Redesigning a nanobody against a TfoX/Sxy family protein

The target is a TfoX/Sxy family protein from Hyphomicrobiales: MAVSKEFAECLREQFSVVPGSETRRMFGGVGVFRHGLMYALGTSGGRLAFKTDSETIPAFEAAHCEEWIHTRANGTTARMGYWYAPDYILDDPEAFEKWAFEAYVTAVRADSRKPAGKRKLK

The starting nanobody, numbered sequentially along its chain, is: QVQLVESGGGLVQAGGSLRLSCAASRSPSVGFFMGWYRQAPGKQRELVADILYDVVEFYADSVKGRFTIARDNAKNTAYLQMNSLKPEDTAVYYCNAFGYTTPSGSLWGQGTQVTVSS

The two are predicted to dock like this:
């Protein structure tokens, strides 16, 4: 399943508000990266999700967002560590930037917890 | 069309090591989520390990501490390092790359045989 070129281009344009962001088309979706860290993704169904952690999840819950849950081929589930973006930010560039940048900060926190030889940021 | 190709299987004595590789035939088609499953004769296919991009999400209890999953995203390749192999690890090992929203986003390799002799 491939993501539409239109959706991929839409994401690229929207994420331009976070300077240094790059989109990469991948099997089943689009990854959004900054400084080598993935912090958001677009699904083949045309939905946007942000990287989260325990510090940011309460904001997603307050906005009534859904967590992205993956069902594996064996029927078990995996929590992706991503939540779908609030709908209202898609038409509000200032809000979009704030939510997207917080997701990038989340990716930075995750990177900082890696062993020094495995970190992407220095 | 994208294909996953496993390699690195073979016959090894108990206590030995093997490294499995899974490569996508075409970039950028390798999905965010890659994993290894295995199936012994007469058994159900079981999840061994999987990884979202570069974060390990799961190891089966039976392999924890012995197996390590990793991926090299520049090469679109996932690896399964198998150490301290036991006869019960004998199985066909399958690579899986899964998309984000539908079962049709899942892609399987052909499998590679791992045989661990006592």
């Amino acid at each position: 399943m491939a993501v539409s070129k239109e959706f991929a281009e839409c994401l690229r344009e929207q994420f331009s508000v976070v300077p240094g962001s790059e989109t990469r088309r991948m099997f089943g979706g689009v990854g959004v990266f900054r400084h080598g860290l993935m912090y958001a993704l677009g699904t083949s169904g045309g939905r946007l999700a942000f990287k989260t952690d325990s510090e940011t999840i309460p904001a997603f819950e307050a906005a009534h967002c859904e967590e992205w849950i993956h069902t594996r081929a064996n029927g078990t589930t995996a929590r992706m560590g991503y939540w779908y973006a609030p709908d209202y930010i898609l038409d509000d560039p200032e809000a979009f930037e704030k939510w997207a940048f917080e997701a990038y900060v989340t990716a930075v926190r995750a990177d900082s917890r890696k062993p020094a030889g495995k970190r992407k940021l220095k | 069309q994208v294909q996953l190709v496993e390699s690195g299987g073979g016959l090894v004595q108990a206590g030995g090591s093997l490294r499995l590789s899974c490569a996508a035939s075409r970039s950028p088609s390798v999905g965010f989520f890659m994993g290894w499953y295995r199936q012994a004769p007469g058994k159900q296919r079981e999840l061994v390990a999987d990884i979202l991009y570069d974060v390990v999400e799961f190891y089966a209890d039976s392999v924890k501490g012995r197996f390590t999953i990793a991926r090299d995203n520049a090469k679109n390749t996932a690896y399964l390092q198998m150490n301290s192999l036991k006869p019960e690890d004998t199985a066909v090992y399958y690579c899986n790359a899964f998309g984000y929203t539908t079962p049709s986003g899942s892609l399987w390799g052909q499998g590679t045989q791992v045989t661990v002799s006592s």

All structures and effects described here come from comparing computed predictions, and none is measured.

If G31N+F58I is applied to the starting binder, predicted binding falls sharply. Binder G31 in CDR1 only grazes target F27, as binder F58 in CDR2 does target R72, and the variant has no reliable pose. Losing glycine's flexibility may disturb CDR1, but the two changes cannot be separated. The starting design remains the running best.

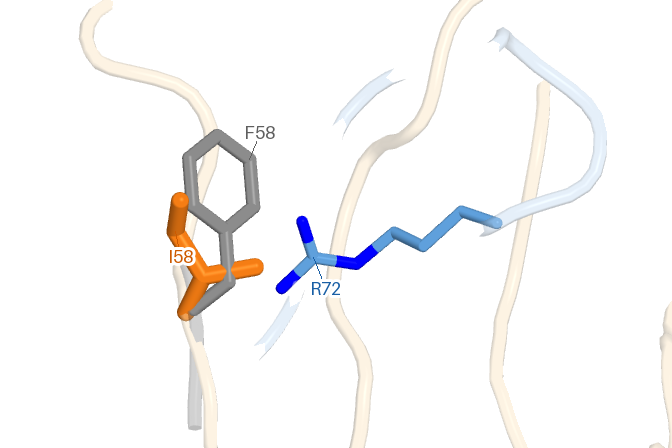
F58I near target R72, with the variant laid onto the earlier pose, the old side chain gray, the new one orange and the target blue. Only one of the repeated predictions is pictured each time, with dashes for its possible hydrogen bonds; only those that persist from model to model count as bonds in the text.

Per the model, P28V+D54V probably lowers affinity a great deal. Binder P28 in CDR1 lies lightly against target R25, M26 and F27, while D54 in CDR2 forms salt bridges with target K114 and K120. The variant cannot be placed with confidence. Either the lost charge or the lost rigidity of proline could be responsible.

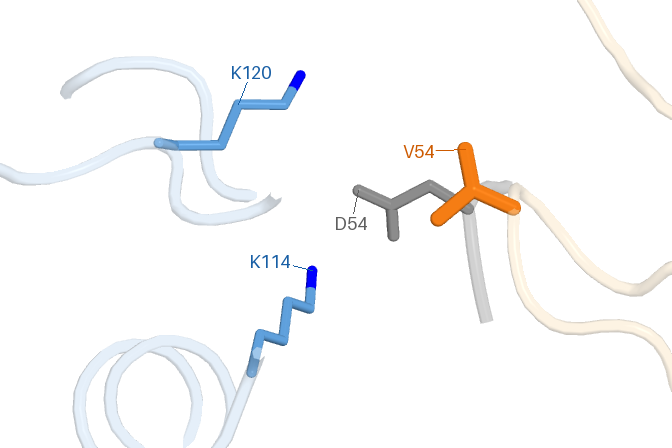
D54V with target K114 and K120.

Set against the running best, the V30G variant is predicted to bind much more weakly. Binder V30 makes only glancing contact with target M26 and F27, which hardly explains why no dependable pose remains. Valine may instead help hold CDR1 in shape.

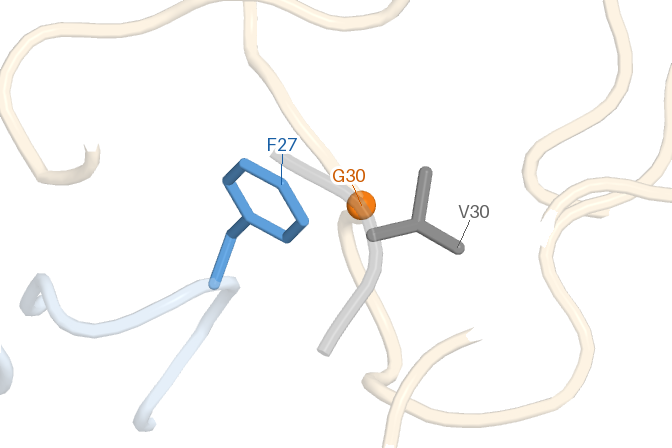
V30G beside target F27.

L107Y probably makes a far worse binder. Binder L107 in CDR3 rests against target F27, and with tyrosine the model finds no convincing complex. This hydrophobic contact may not accommodate a larger ring with a polar tip.

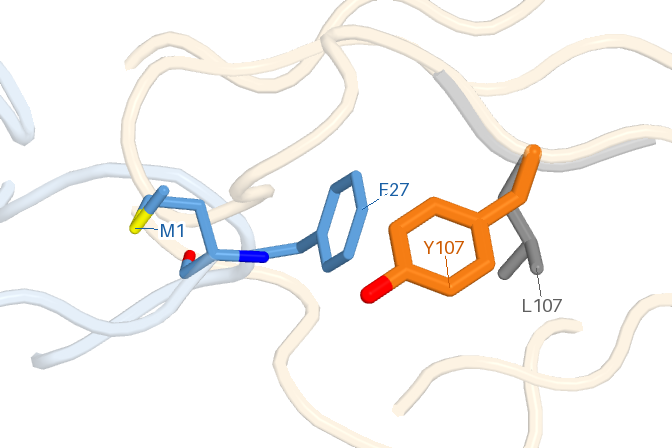
L107Y with target M1 and F27, the variant laid onto the earlier pose.

When T101D is applied, binding should strengthen. The contacts do not explain why: binder T101 in CDR3 hydrogen-bonds to target S44, the aspartate only brushes that residue, and binder D54 loses its salt bridge to target K114. The T101D variant becomes the running best.

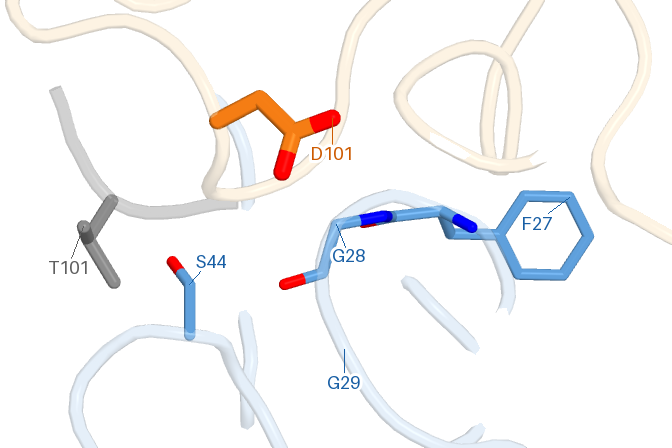
T101D with target F27, G28, G29 and S44, the old binder laid onto the new pose.

The prediction for Y100L is affinity-neutral. Binder Y100 in CDR3 lies against target T43 and W68. Leucine keeps W68, trades T43 for L41 and forms a backbone hydrogen bond with target G28. The site seems not to require an aromatic ring, but with no gain the change is set aside.

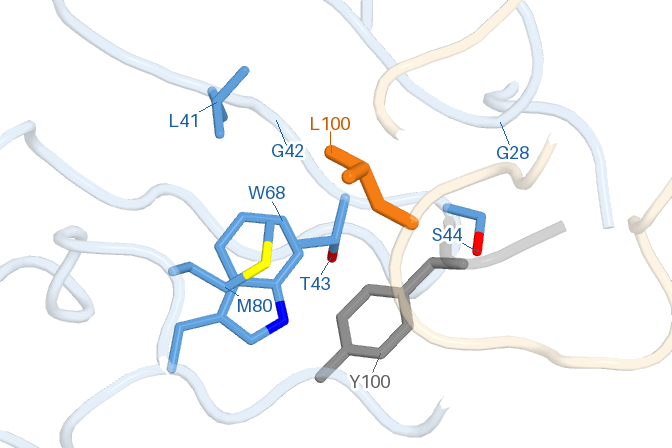
Y100L among target G28, L41, T43 and W68.

If F33T+Y53F is applied, predicted binding goes down. Binder F33 in CDR1 covers target H70, R72, A78 and M80, whereas the small, polar threonine scarcely reaches H70 and M80. In CDR2, binder Y53 leans on target F33 and M38, and phenylalanine holds no lasting contact. Either loss could account for the decline.

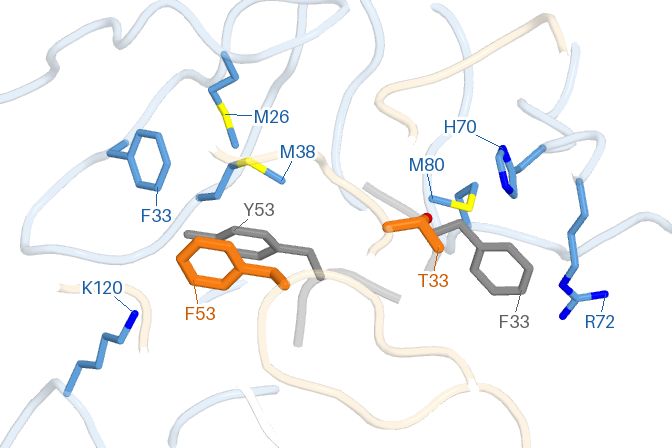
F33T+Y53F with target F33, M38, H70, R72 and M80.

According to the model, F58Y+Y100M probably leaves affinity unaltered. Binder residue 58 just skims target R72 with either ring. Methionine at 100 keeps target T43 and W68, adds L41 and makes a hydrogen bond to W68 involving the backbone. A flexible hydrophobic chain appears an adequate substitute for tyrosine, and the running best stands.

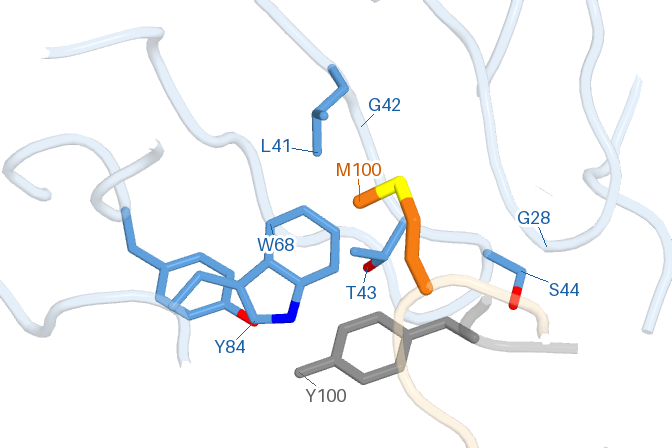
Y100M among target L41, T43, W68 and Y84.

The F98I variant and the running best are expected to bind about equally. Binder F98 in CDR3 touches target H70 and M80, and isoleucine retains only H70, while the salt bridge from binder D54 to target K114 returns. The ring at 98 seems dispensable, though the change is not kept.

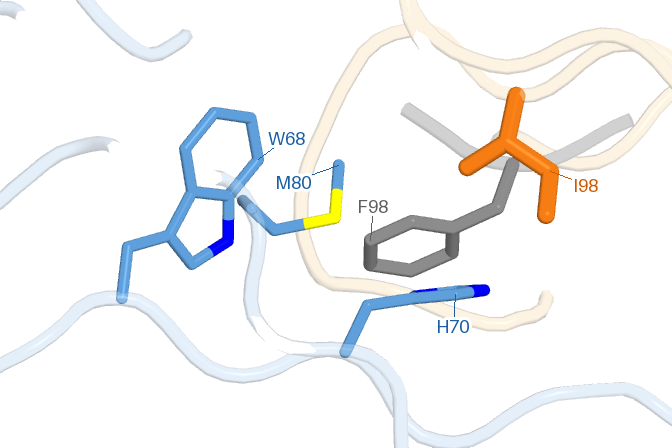
F98I with target W68, H70 and M80.

F58W probably gives a worse binder. Tryptophan, like phenylalanine, makes only marginal contact with target R72, and binder Y37 in the framework gains a contact with target N74. Neither observation explains the decline, although the larger ring may be awkward to accommodate.

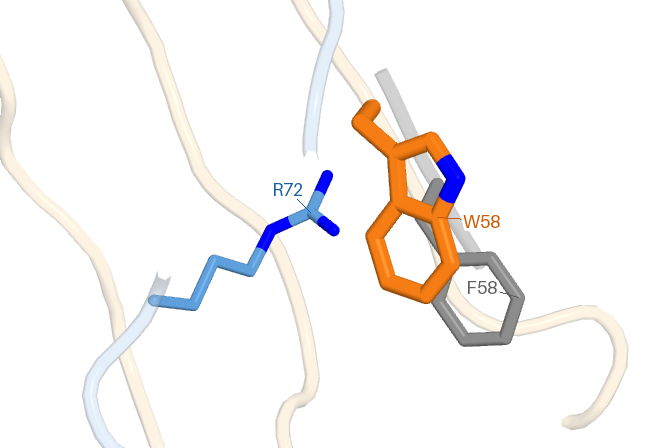
F58W beside target R72.

With F33I+Y100R, predicted binding persists about unchanged, but the pose is different. Binder residue 33 leaves the patch around target H70 and M80 for target F101 and Y104. Binder R100 abandons target T43 and W68 for K98, F101 and a salt bridge with E102. This result says little about how either change suits the original site, and neither is kept.

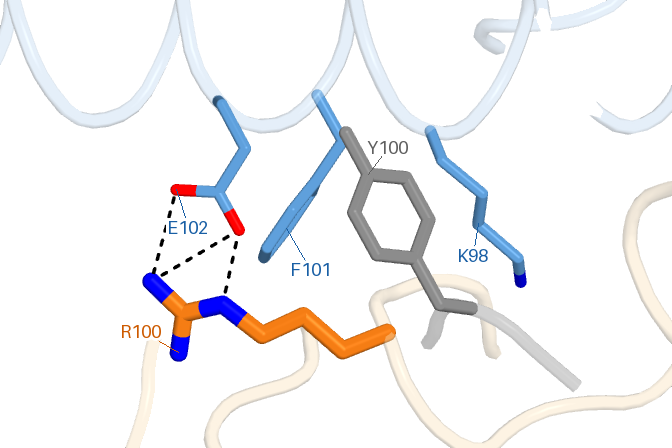
Y100R with target K98, F101 and E102, the old binder laid onto the new pose.

P28S+F98Q is predicted to be affinity-neutral. Binder P28 barely reaches target R25, while serine forms a backbone hydrogen bond with target F27. Glutamine at 98 gives up target M80, lies along H70, R72 and A73, and hydrogen-bonds to H70 and the A73 backbone. The new polar contacts may only repay the lost hydrophobic one, and the running best stays.

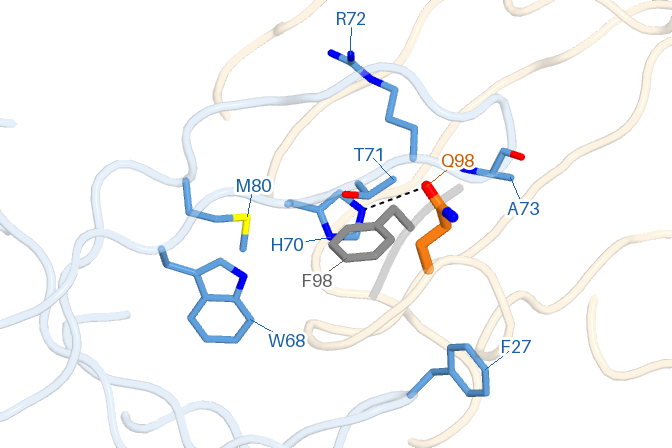
F98Q with target H70, R72, A73 and M80.

If L52F+F98Q is applied, predicted binding goes up. Binder L52 in CDR2 touches only target M80, whereas phenylalanine reaches M38, W68, M80 and Y82, a methionine and aromatic surface well suited to a ring. Binder Q98 again hydrogen-bonds to target H70 and the A73 backbone. Its neutral showing alongside P28S hints that F52 matters, but neither change is tested alone. Both join T101D in the running best.

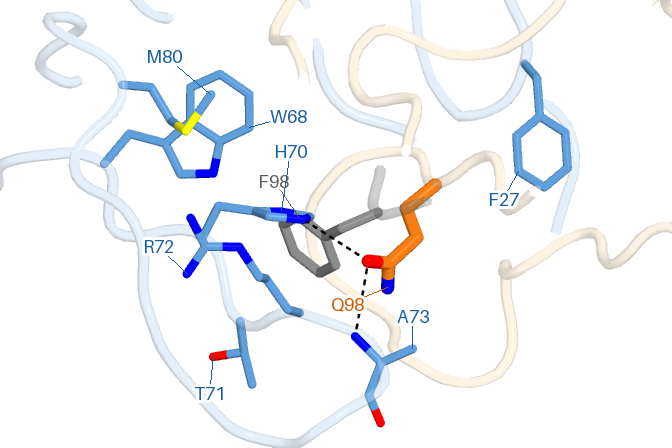
F98Q, made here together with L52F, with target H70, R72, A73 and M80.

Per the model, Y100L+G105P probably boosts affinity greatly. Binder Y100 contacts target T43, W68 and Y84, hydrogen-bonding to the last. Leucine gives up Y84 but nestles against G29, L41, T43 and W68, with backbone hydrogen bonds to G28 and W68. Binder G105 only grazes target F27, while proline meets target M1 and may stiffen CDR3. Y100L alone was neutral in an earlier design, so the gain may come from proline or from the changes acting together. Both enter the running best.

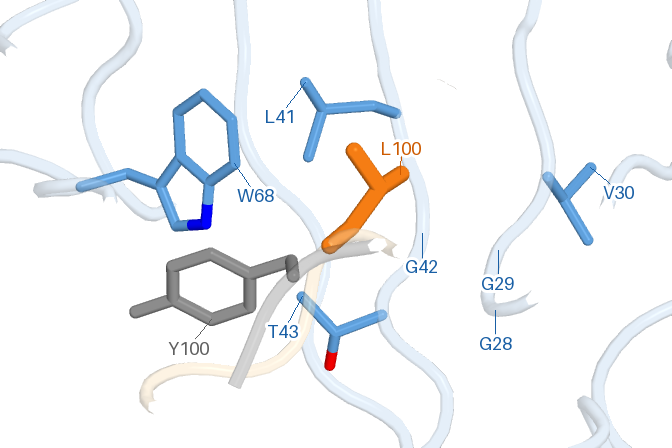
Y100L among target G28, G29, L41, T43 and W68.

Compared with this running best, the F33L+L100M variant is expected to bind about the same. Binder F33 now touches target W68, H70 and M80, of which leucine keeps only H70. Methionine at 100 preserves the leucine's contacts and adds target V30. Both positions seem to accept other hydrophobic side chains, but the pair is not adopted.

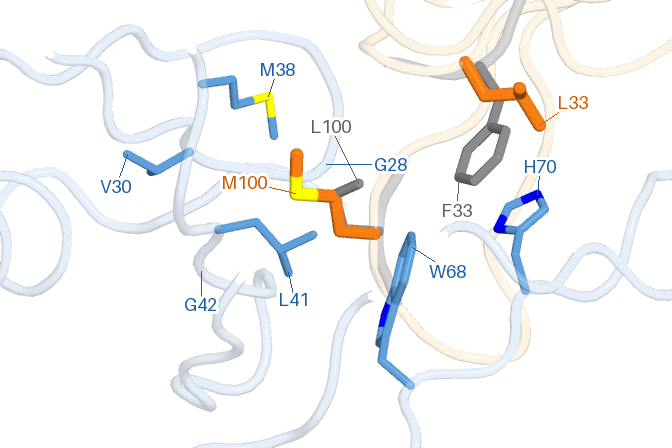
F33L+L100M with target G28, V30, L41, W68 and H70.

L100V+S104L is probably a change for the worse. The shorter valine at binder 100 loses target G29 and the backbone hydrogen bond to W68. Binder S104 in CDR3 has no consistent partner, while leucine there meets target T71. Valine may fill its site too poorly, although the added bulk at 104 could also be at fault.

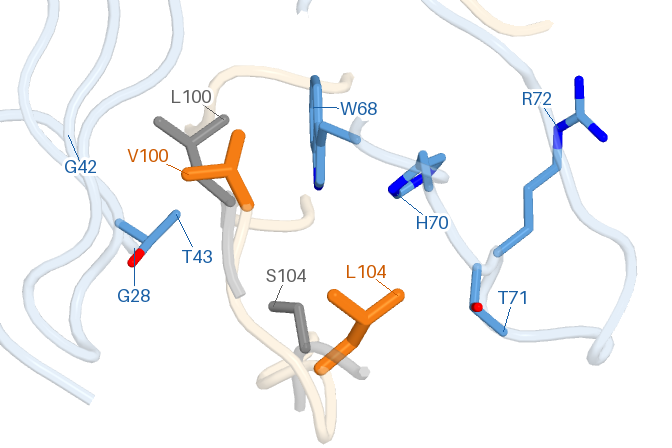
L100V+S104L with target G28, T43, W68 and T71.

When F32V+S104A is applied, binding should weaken. Binder F32 in CDR1 spreads over target M26, G29, V30, G31 and M38, and valine retains only M26. Alanine at 104 merely brushes target H70 and T71, while binder F52 and L100 also lose contacts. The missing ring is the likelier cause, since glycines leave a flat surface that a ring covers well, but it is not isolated.

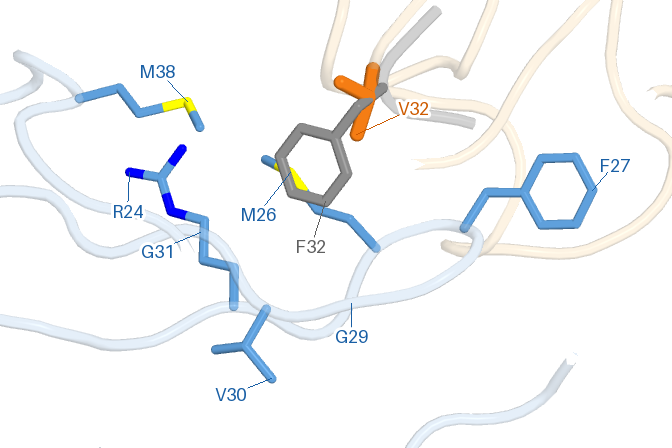
F32V with target M26, G29, V30, G31 and M38.

For F33V alone, the prediction is no real change in affinity. Valine at binder 33 keeps target H70 and loses W68 and M80, while binder F52 gains target L41. A small hydrophobic residue evidently can suffice here, perhaps because F52 already covers W68 and M80. The running best retains phenylalanine.

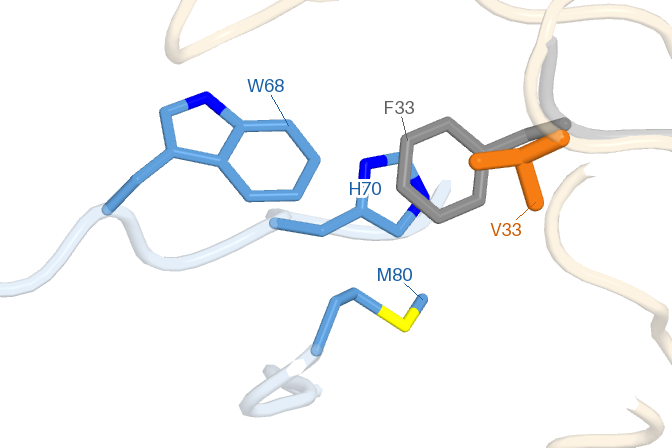
F33V with target W68, H70 and M80.

If F33V+Y53F is applied, predicted binding drops. Binder V33 again keeps only target H70. Phenylalanine at binder 53 preserves the tyrosine's contacts with target M26, F33 and M38 but cannot make its hydrogen bond to target R24. Because F33V alone is neutral, the loss points to Y53F, and most plausibly to the missing hydroxyl.

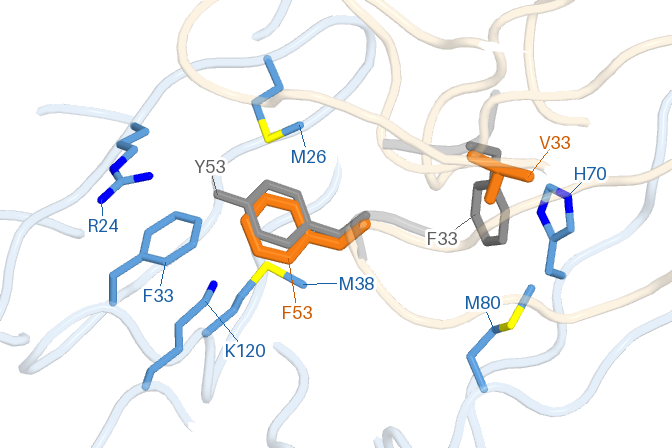
F33V+Y53F with target R24, M26, F33, M38, H70 and M80.

The best design overall carries L52F+F98Q+Y100L+T101D+G105P, has a confidently modelled interface and is predicted to bind far better than the start: QVQLVESGGGLVQAGGSLRLSCAASRSPSVGFFMGWYRQAPGKQRELVADIFYDVVEFYADSVKGRFTIARDNAKNTAYLQMNSLKPEDTAVYYCNAQGLDTPSPSLWGQGTQVTVSS

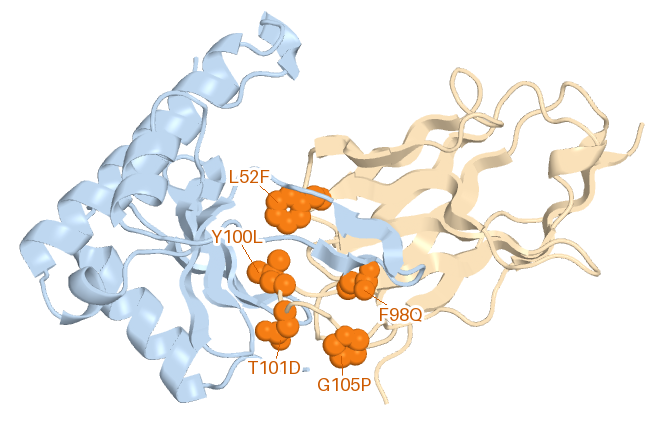
The final complex, with the target pale blue, the binder pale orange and the side chains that differ from the start as orange spheres.

Against this target, the predictions favor hydrophobic coverage of the strands, bordered by polar contacts. Binder 32 appears to need a ring over target M26, G29 to G31 and M38. The best design also places phenylalanine at binder 52 against target M38, W68, M80 and Y82, and tyrosine at binder 53, whose hydroxyl reaches target R24. Binder 33 is more forgiving and tolerates smaller hydrophobic residues.

In CDR3, the predictions favor leucine or methionine at binder 100, between target L41, T43 and W68, with backbone bonding to target G28. They favor aspartate at 101, which in the final model hydrogen-bonds to target S44 and the backbone of S44 and G45. Glutamine at 98 by target H70, proline at 105 by target M1 and leucine at 107 by target F27 complete the loop's main contacts. Binder D50 and D54 supply negative charge opposite target R72 and K120.

The predictions argue against glycine at binder 30, tyrosine at 107, tryptophan at 58 and phenylalanine at 53. They also disfavor G31N+F58I, P28V+D54V, F33T+Y53F, L100V+S104L and F32V+S104A, though only as pairs. Even a binder residue that hardly touches the target, such as V30, can be costly to replace in these models.